The target was a glyoxalase/fosfomycin resistance/dioxygenase domain-containing protein from bacteria.

Target sequence: MYLGHFSVSLAVKDIRKSLTFYEALGFEKLDGDVEQNWLILKSGEAKIGLFQGMFEEDLLTFNPSDARALEKALKDKGIEPETGTSGDEGPAHFVLKDPDGRTILVDQF

Starting nanobody, numbered sequentially along the chain: QVQLVESGGGLVQAGGSLRLSCAASSFNSSLLGRAWFRRAPGKEREFVAAINGFWEETFYTDSVKGRFTISRDHAKNTVSLQMNSLRPEDTAVYYCAAKSPALLLRGQSRYWGQGTRVTVSA

Co-folded model of the target and the binder:
């Protein structure tokens, strides 16, 4: 089972302050706009998203090749998504909560 | 608030090319996932191509692989679909779509544009 590429989407209180911090760590802006309260930053293979005011908690994000197959396999193991996929074909997503309440977004493009 | 506006549709002969563009205007909304969908006459809307803003990975439905290319212009906040070697079966209304983590967490799937018509004549 492979969930795909991993990234983290961080809920930040002050995106300009966060941008300054991560730039000091060597991150560069890849996408987004501070005036729109979101940014994607990159350092080598590491990619993080900064989001101000759009959701309350950090997200663990995976981009699989087949989210519907993953959802089915997880359900067969007794793991029920908080929000499941819809439809039969094409892009899909589902949302999990881990035992500590962390949100995991599994998002097939 | 998100508004997506498609352009570049039109009439073209089979074997020809078109370039669709999607301009996004948004305020306080991230638009990480961008995609093109299409709806042929009498059919349901189907996925064509997508680009992931985190990994800049591209995805294509099988019938367009090798002919269509999705790309982003980060400076202009636009997504384009270069369509080469067009066929009559590519005739459809093409829709730009966008998604974000916040949208998906709220149980909504995508923002949608109004569409641009592409007609490929034999």

All structures and binding outcomes here were predicted by computation rather than measured.

Carrying S29V/W55T, the binder formed a far weaker predicted interaction than the starting design. Its Trp55, in CDR2, had rested against the target's His5, Phe6 and Lys47, while Ser29 in CDR1 only grazed the surface. Losing the broad aromatic ring was a plausible cause, but the replacements came together and the mutant could not be placed reliably.

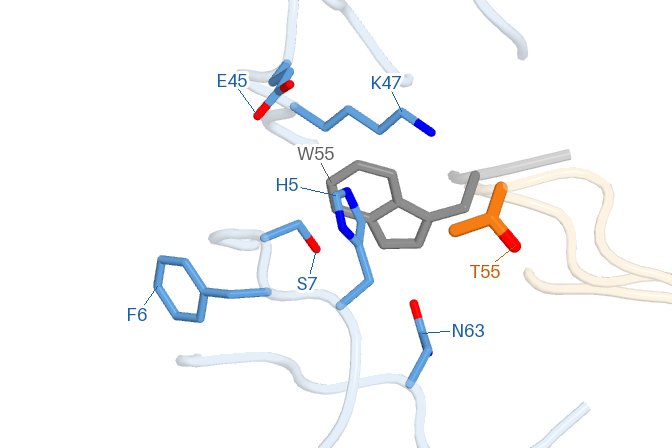
W55T near target His5, Phe6 and Lys47, with the old side chain in gray, the new one in orange and target residues in blue. The close-ups each come from a single predicted structure, whose polar contacts are dashed; some don't hold up in repeat predictions, and the text doesn't count them.

The binder bearing N28Y was predicted to engage the target less tightly than the start. Asn28 in CDR1 had hydrogen-bonded to the target's Asn37. The mutant's binding position was uncertain, but tyrosine may have been too long to preserve that bond.

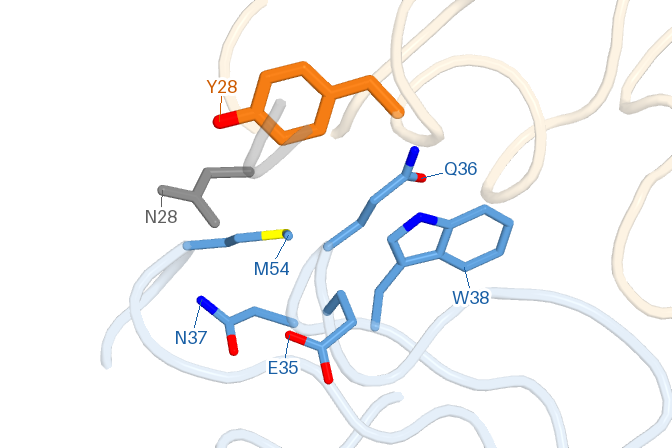
N28Y laid onto the earlier design's pose, beside target Gln36, Asn37 and Trp38.

With A102I, the binder was expected to bind far less avidly than the start. Ala102 in CDR3 had sat against the target's Met54. No dependable model of the complex emerged, so crowding by the larger, branched isoleucine remained only a possible explanation.

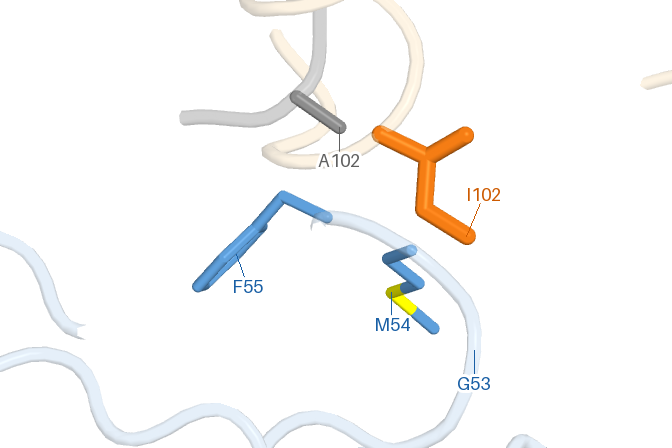
A102I laid onto the earlier design's pose, beside target Gly53, Met54 and Phe55.

For L32I/E56Q, the predicted outcome was a gain of affinity, making this the best design so far. Ile32 in CDR1 touched the target's Trp38, Ile40 and Phe51 just as leucine had, and Gln56 in CDR2 still only brushed target Leu30. The contacts did not explain the gain, though removing a negative charge near the target's Asp31 may have helped.

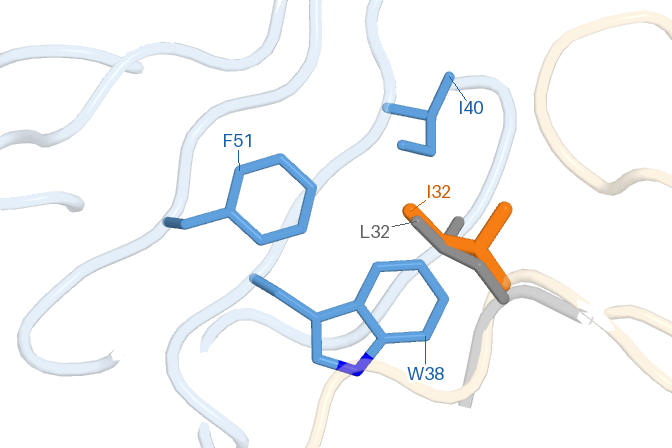
L32I beside target Trp38, Ile40 and Phe51.

Carrying N52D/G53A as well, the binder formed a stronger predicted interaction, and both CDR2 replacements were kept. Asp52 stayed against the target's Phe109 but lost asparagine's hydrogen bond to Asn63. Alanine's methyl group reached target Asp31 and Trp38, where glycine had made little contact, perhaps filling a gap and steadying the loop. Nearby contacts shifted too: the binder's Gln56 gained a hydrogen bond to Asp31, while its Ala102 left target Met54.

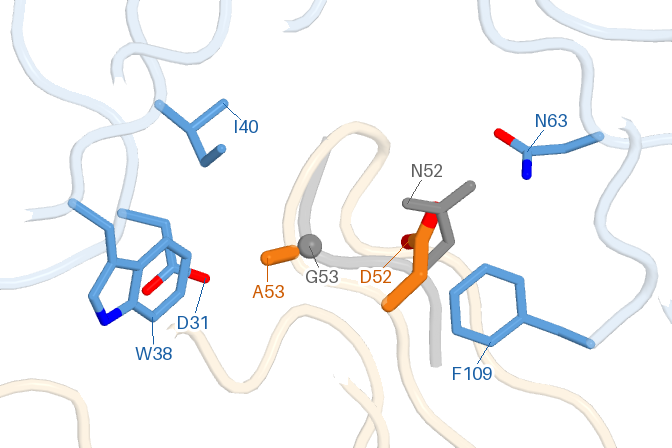
N52D/G53A among target Asp31, Trp38, Asn63 and Phe109.

The binder bearing K99F/L104I was modelled as engaging far less tightly than the best design so far. In CDR3, Lys99 had formed a salt bridge with the target's Asp107 and leaned on Phe109, whereas phenylalanine met Pro91 instead. The binder's Ile104 still touched target His93 and Leu105, but lost the backbone hydrogen bond to His93 and the contact with Asp107. Either replacement could have been costly.

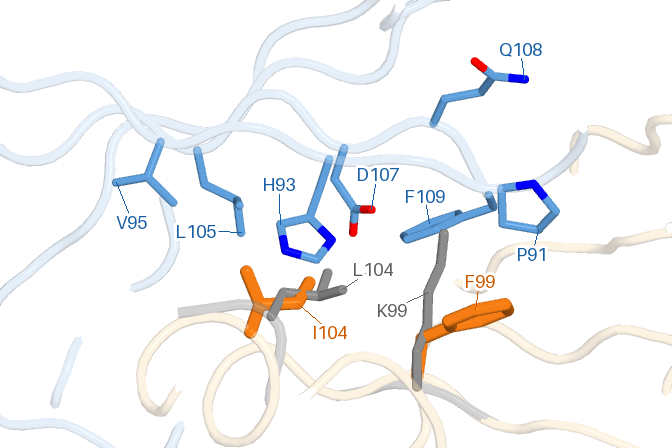
K99F/L104I near target Pro91, His93, Asp107 and Phe109.

With L104T/L105Y, the binder was expected to bind far less avidly. Its Leu104 had lain against target His93, Leu105 and Asp107, and its own Leu105 against the hydrophobic Phe55, Leu59 and Val95. Threonine hydrogen-bonded to target Asp107 and tyrosine to target Glu57, but the backbone bond to His93 and the Val95 contact disappeared. New polar bonds apparently could not make up for well-fitted leucines.

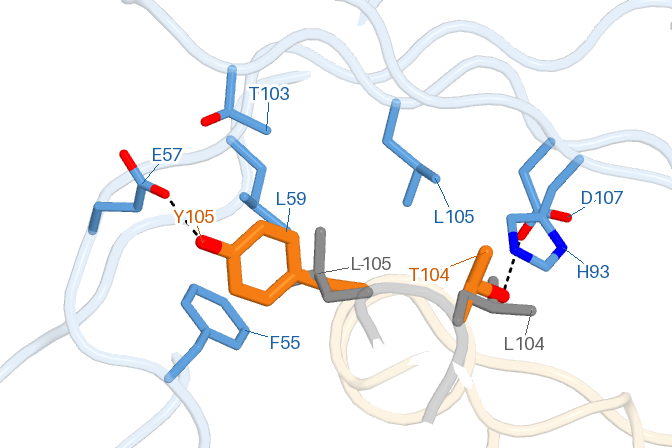
L104T/L105Y among target Phe55, Glu57, Leu59, His93 and Asp107.

For N28T/F54Y, the prediction was a loss of affinity. The binder's Thr28 lost the hydrogen bond to target Asn37. In CDR2, Tyr54 kept phenylalanine's contacts with target Ser7, Ile40 and Phe51, lost Gly49 and hydrogen-bonded to Ser9. The cost may have come from the missing Asn37 bond or from fitting a hydroxyl into a largely nonpolar site.

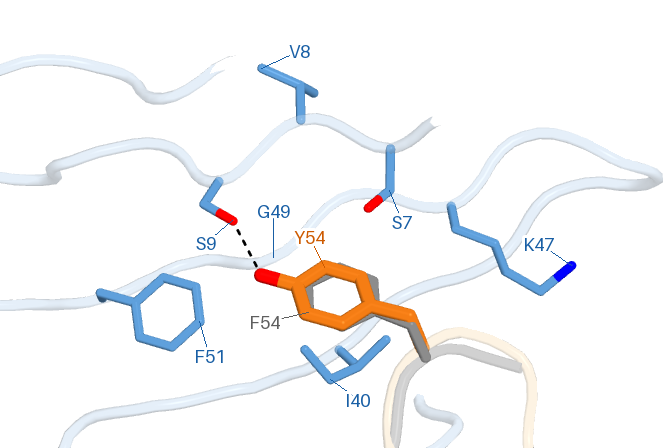
F54Y near target Ser7, Ser9, Ile40, Gly49 and Phe51.

Carrying N28H, the binder formed a predicted interaction that roughly matched that of the best design so far, and the replacement was not kept. Histidine preserved the hydrogen bond to the target's Asn37. Alongside the tyrosine and threonine mutants, this suggested that the bond mattered more than asparagine itself.

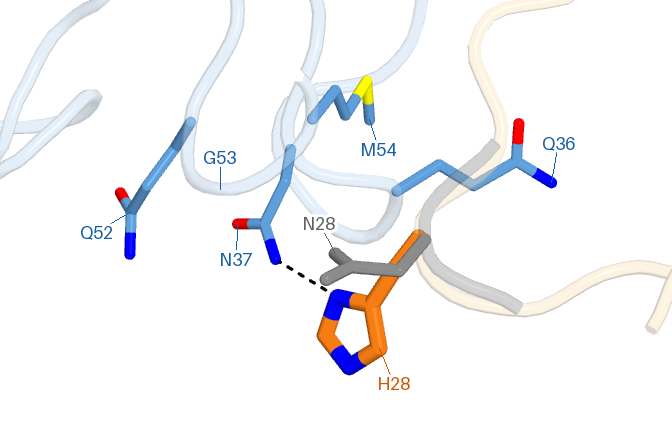
N28H beside target Gln36 and Asn37.

The binder bearing W55Q/L105E was predicted to engage far less tightly. Its Trp55 had covered target His5 and Lys47, and its Leu105 had nestled among Phe55, Leu59 and Val95. The mutant had no trustworthy bound structure, but losing an aromatic surface and putting a charge in a greasy patch were both likely liabilities.

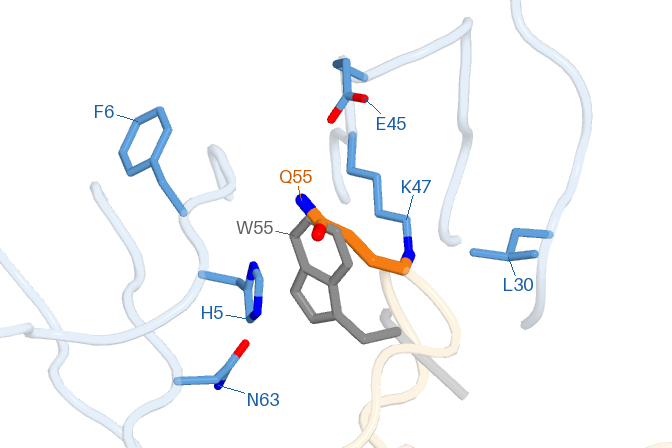
W55Q near target His5, Phe6 and Lys47.

With S26A/R110L, the binder was expected to bind about as avidly as the best design so far, which stayed in place. Position 26 in CDR1 skimmed target Gln36 with either side chain, while Leu110 in CDR3 gave up arginine's faint contact with Pro91. Both positions lay at the interface's edge, which probably explained the tolerance.

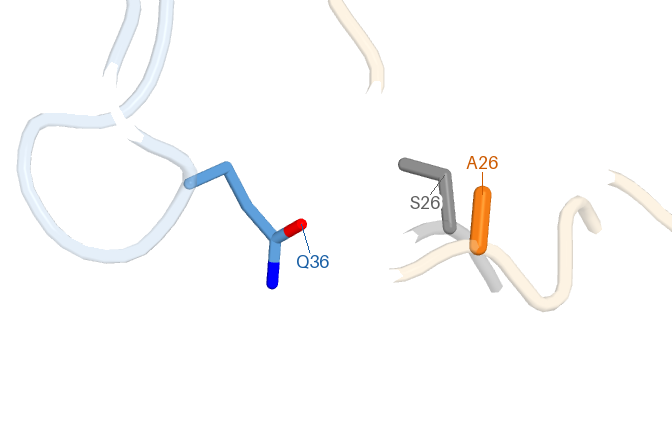
S26A beside target Gln36.

For S29R/S30Y, the computed outcome was a loss of affinity. In CDR1, Arg29 gained a backbone hydrogen bond to target Trp38, and Tyr30 added Ile40 to serine's contacts with Trp38, Phe51 and Met54. However, the binder's Ile32 lost its hold on Trp38 and Phe51, suggesting that the added bulk displaced a useful neighbour.

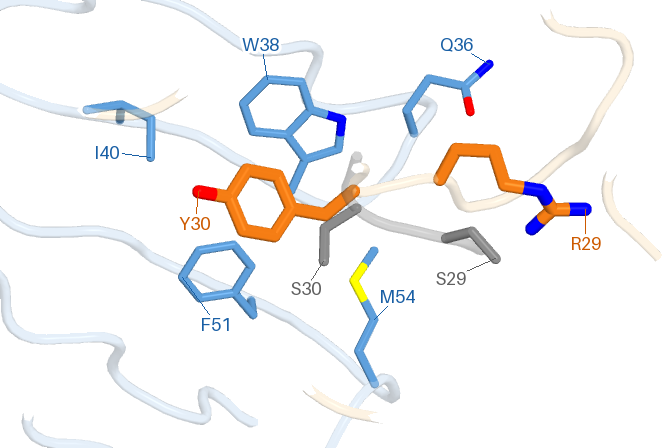
S29R/S30Y among target Trp38, Ile40, Phe51 and Met54.

Carrying K99Y, the binder formed a far weaker predicted interaction. Tyrosine still lay against the target's Phe109 and hydrogen-bonded to Asp107, but it could not form lysine's salt bridge. Because this replacement came alone, it pointed to the positive charge as the important feature.

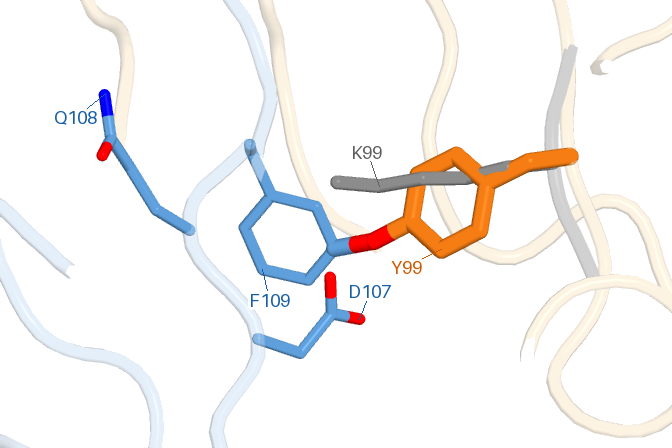
K99Y beside target Asp107, Gln108 and Phe109.

The binder bearing A53V was predicted to engage about as tightly as the best design so far, so alanine stayed. Valine retained the contacts with target Asp31 and Trp38 and reached Ile40, but the binder's Ile32 lost touch with Trp38. The changes may simply have cancelled out.

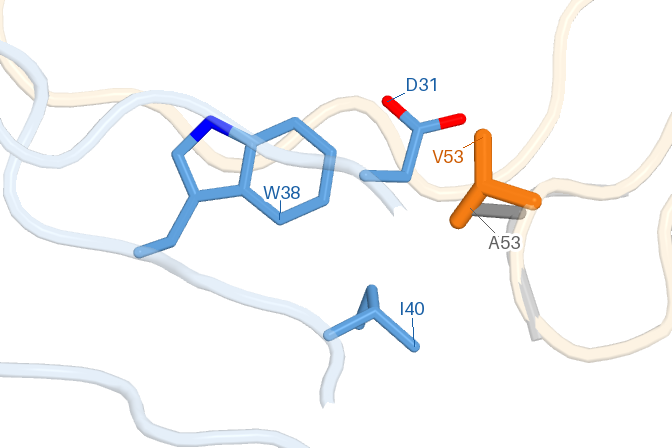
A53V beside target Asp31, Trp38 and Ile40.

With S29L/L104H, the binder was expected to bind far less avidly. Its Leu29 made only glancing contact, as serine had. His104 kept leucine's partners on the target, His93, Leu105 and Asp107, and hydrogen-bonded to His93 and Asp107, though the backbone bond to His93 was lost. Burying a polar ring may have cost more than those bonds returned, but S29L could also have contributed.

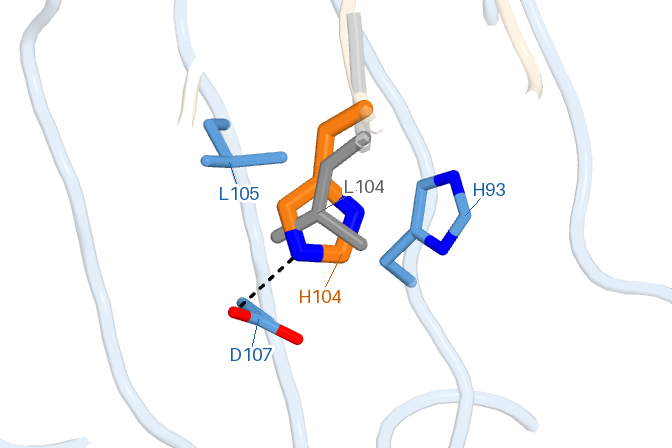
L104H among target His93, Leu105 and Asp107.

For R110Y, the predicted outcome was a large gain of affinity, and this mutant became the best design so far. Tyrosine, like arginine, only grazed the target's Pro91, while the binder's Asn28 gained a backbone hydrogen bond to target Gln36. These contacts did not explain the gain: the neutral S26A/R110L mutant had made the same bond and removed the same charge.

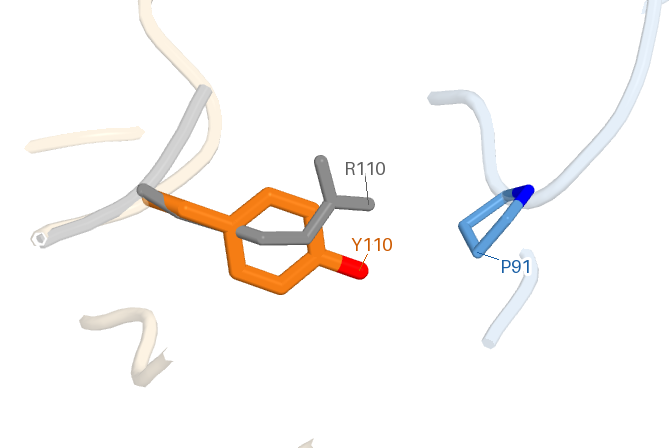
R110Y beside target Pro91.

Carrying F54M, the binder formed a predicted interaction about equal to that of the R110Y design, and phenylalanine was retained. Methionine kept the contacts with target Ser7 and Ile40, traded Gly49 and Phe51 for Lys47 and Ile48, and made a backbone hydrogen bond to Lys47. A flexible hydrophobic chain could apparently stand in for the ring.

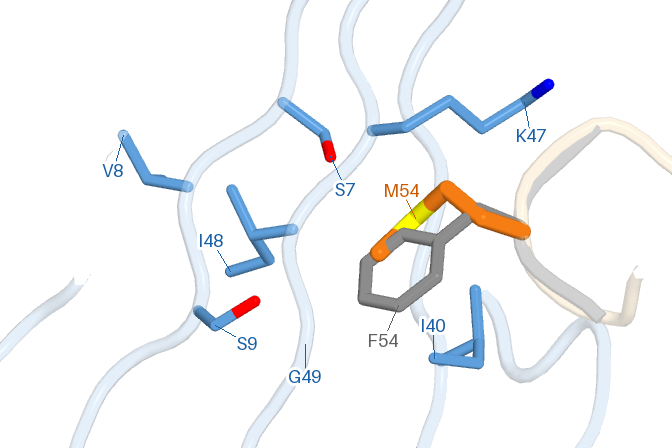
F54M among target Ser7, Ile40, Lys47 and Ile48.

The best design overall carried L32I/N52D/G53A/E56Q/R110Y and was predicted to bind far more strongly than the start, through a confidently modelled interface.

Final sequence: QVQLVESGGGLVQAGGSLRLSCAASSFNSSLIGRAWFRRAPGKEREFVAAIDAFWQETFYTDSVKGRFTISRDHAKNTVSLQMNSLRPEDTAVYYCAAKSPALLLRGQSYYWGQGTRVTVSA

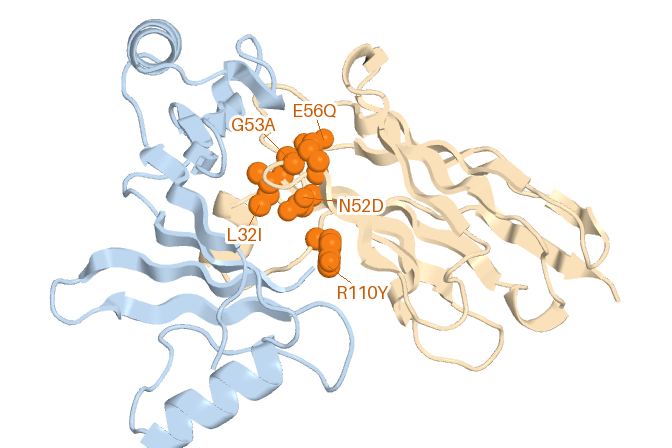
The final complex, with the target in pale blue, the binder in pale orange and side chains that differ from the start as orange spheres.

Against this target, the predictions favored a CDR3 with lysine at 99 to pair with target Asp107, leucine at 104 against His93, and leucine at 105 against Phe55 and Leu59. They also preferred alanine to isoleucine at binder position 102 and, for unclear reasons, tyrosine at 110.

In CDR2, they favored alanine or valine at 53 beside target Trp38, phenylalanine or methionine at 54 over Ile40, and tryptophan at 55 against His5 and Lys47, although that tryptophan was only ever changed alongside another residue. CDR1 did best with asparagine or histidine at 28 to hydrogen-bond with target Asn37, and small serines at 29 and 30. The binder's Ile32, Asp52, Ala53 and Gln56 arrived in pairs, so their separate contributions remained unresolved.

The changes to avoid, according to the predictions, were removing the charge at binder position 99, crowding CDR1, and exchanging the hydrophobic residues at 55, 104 and 105 for polar ones, even where that added hydrogen bonds.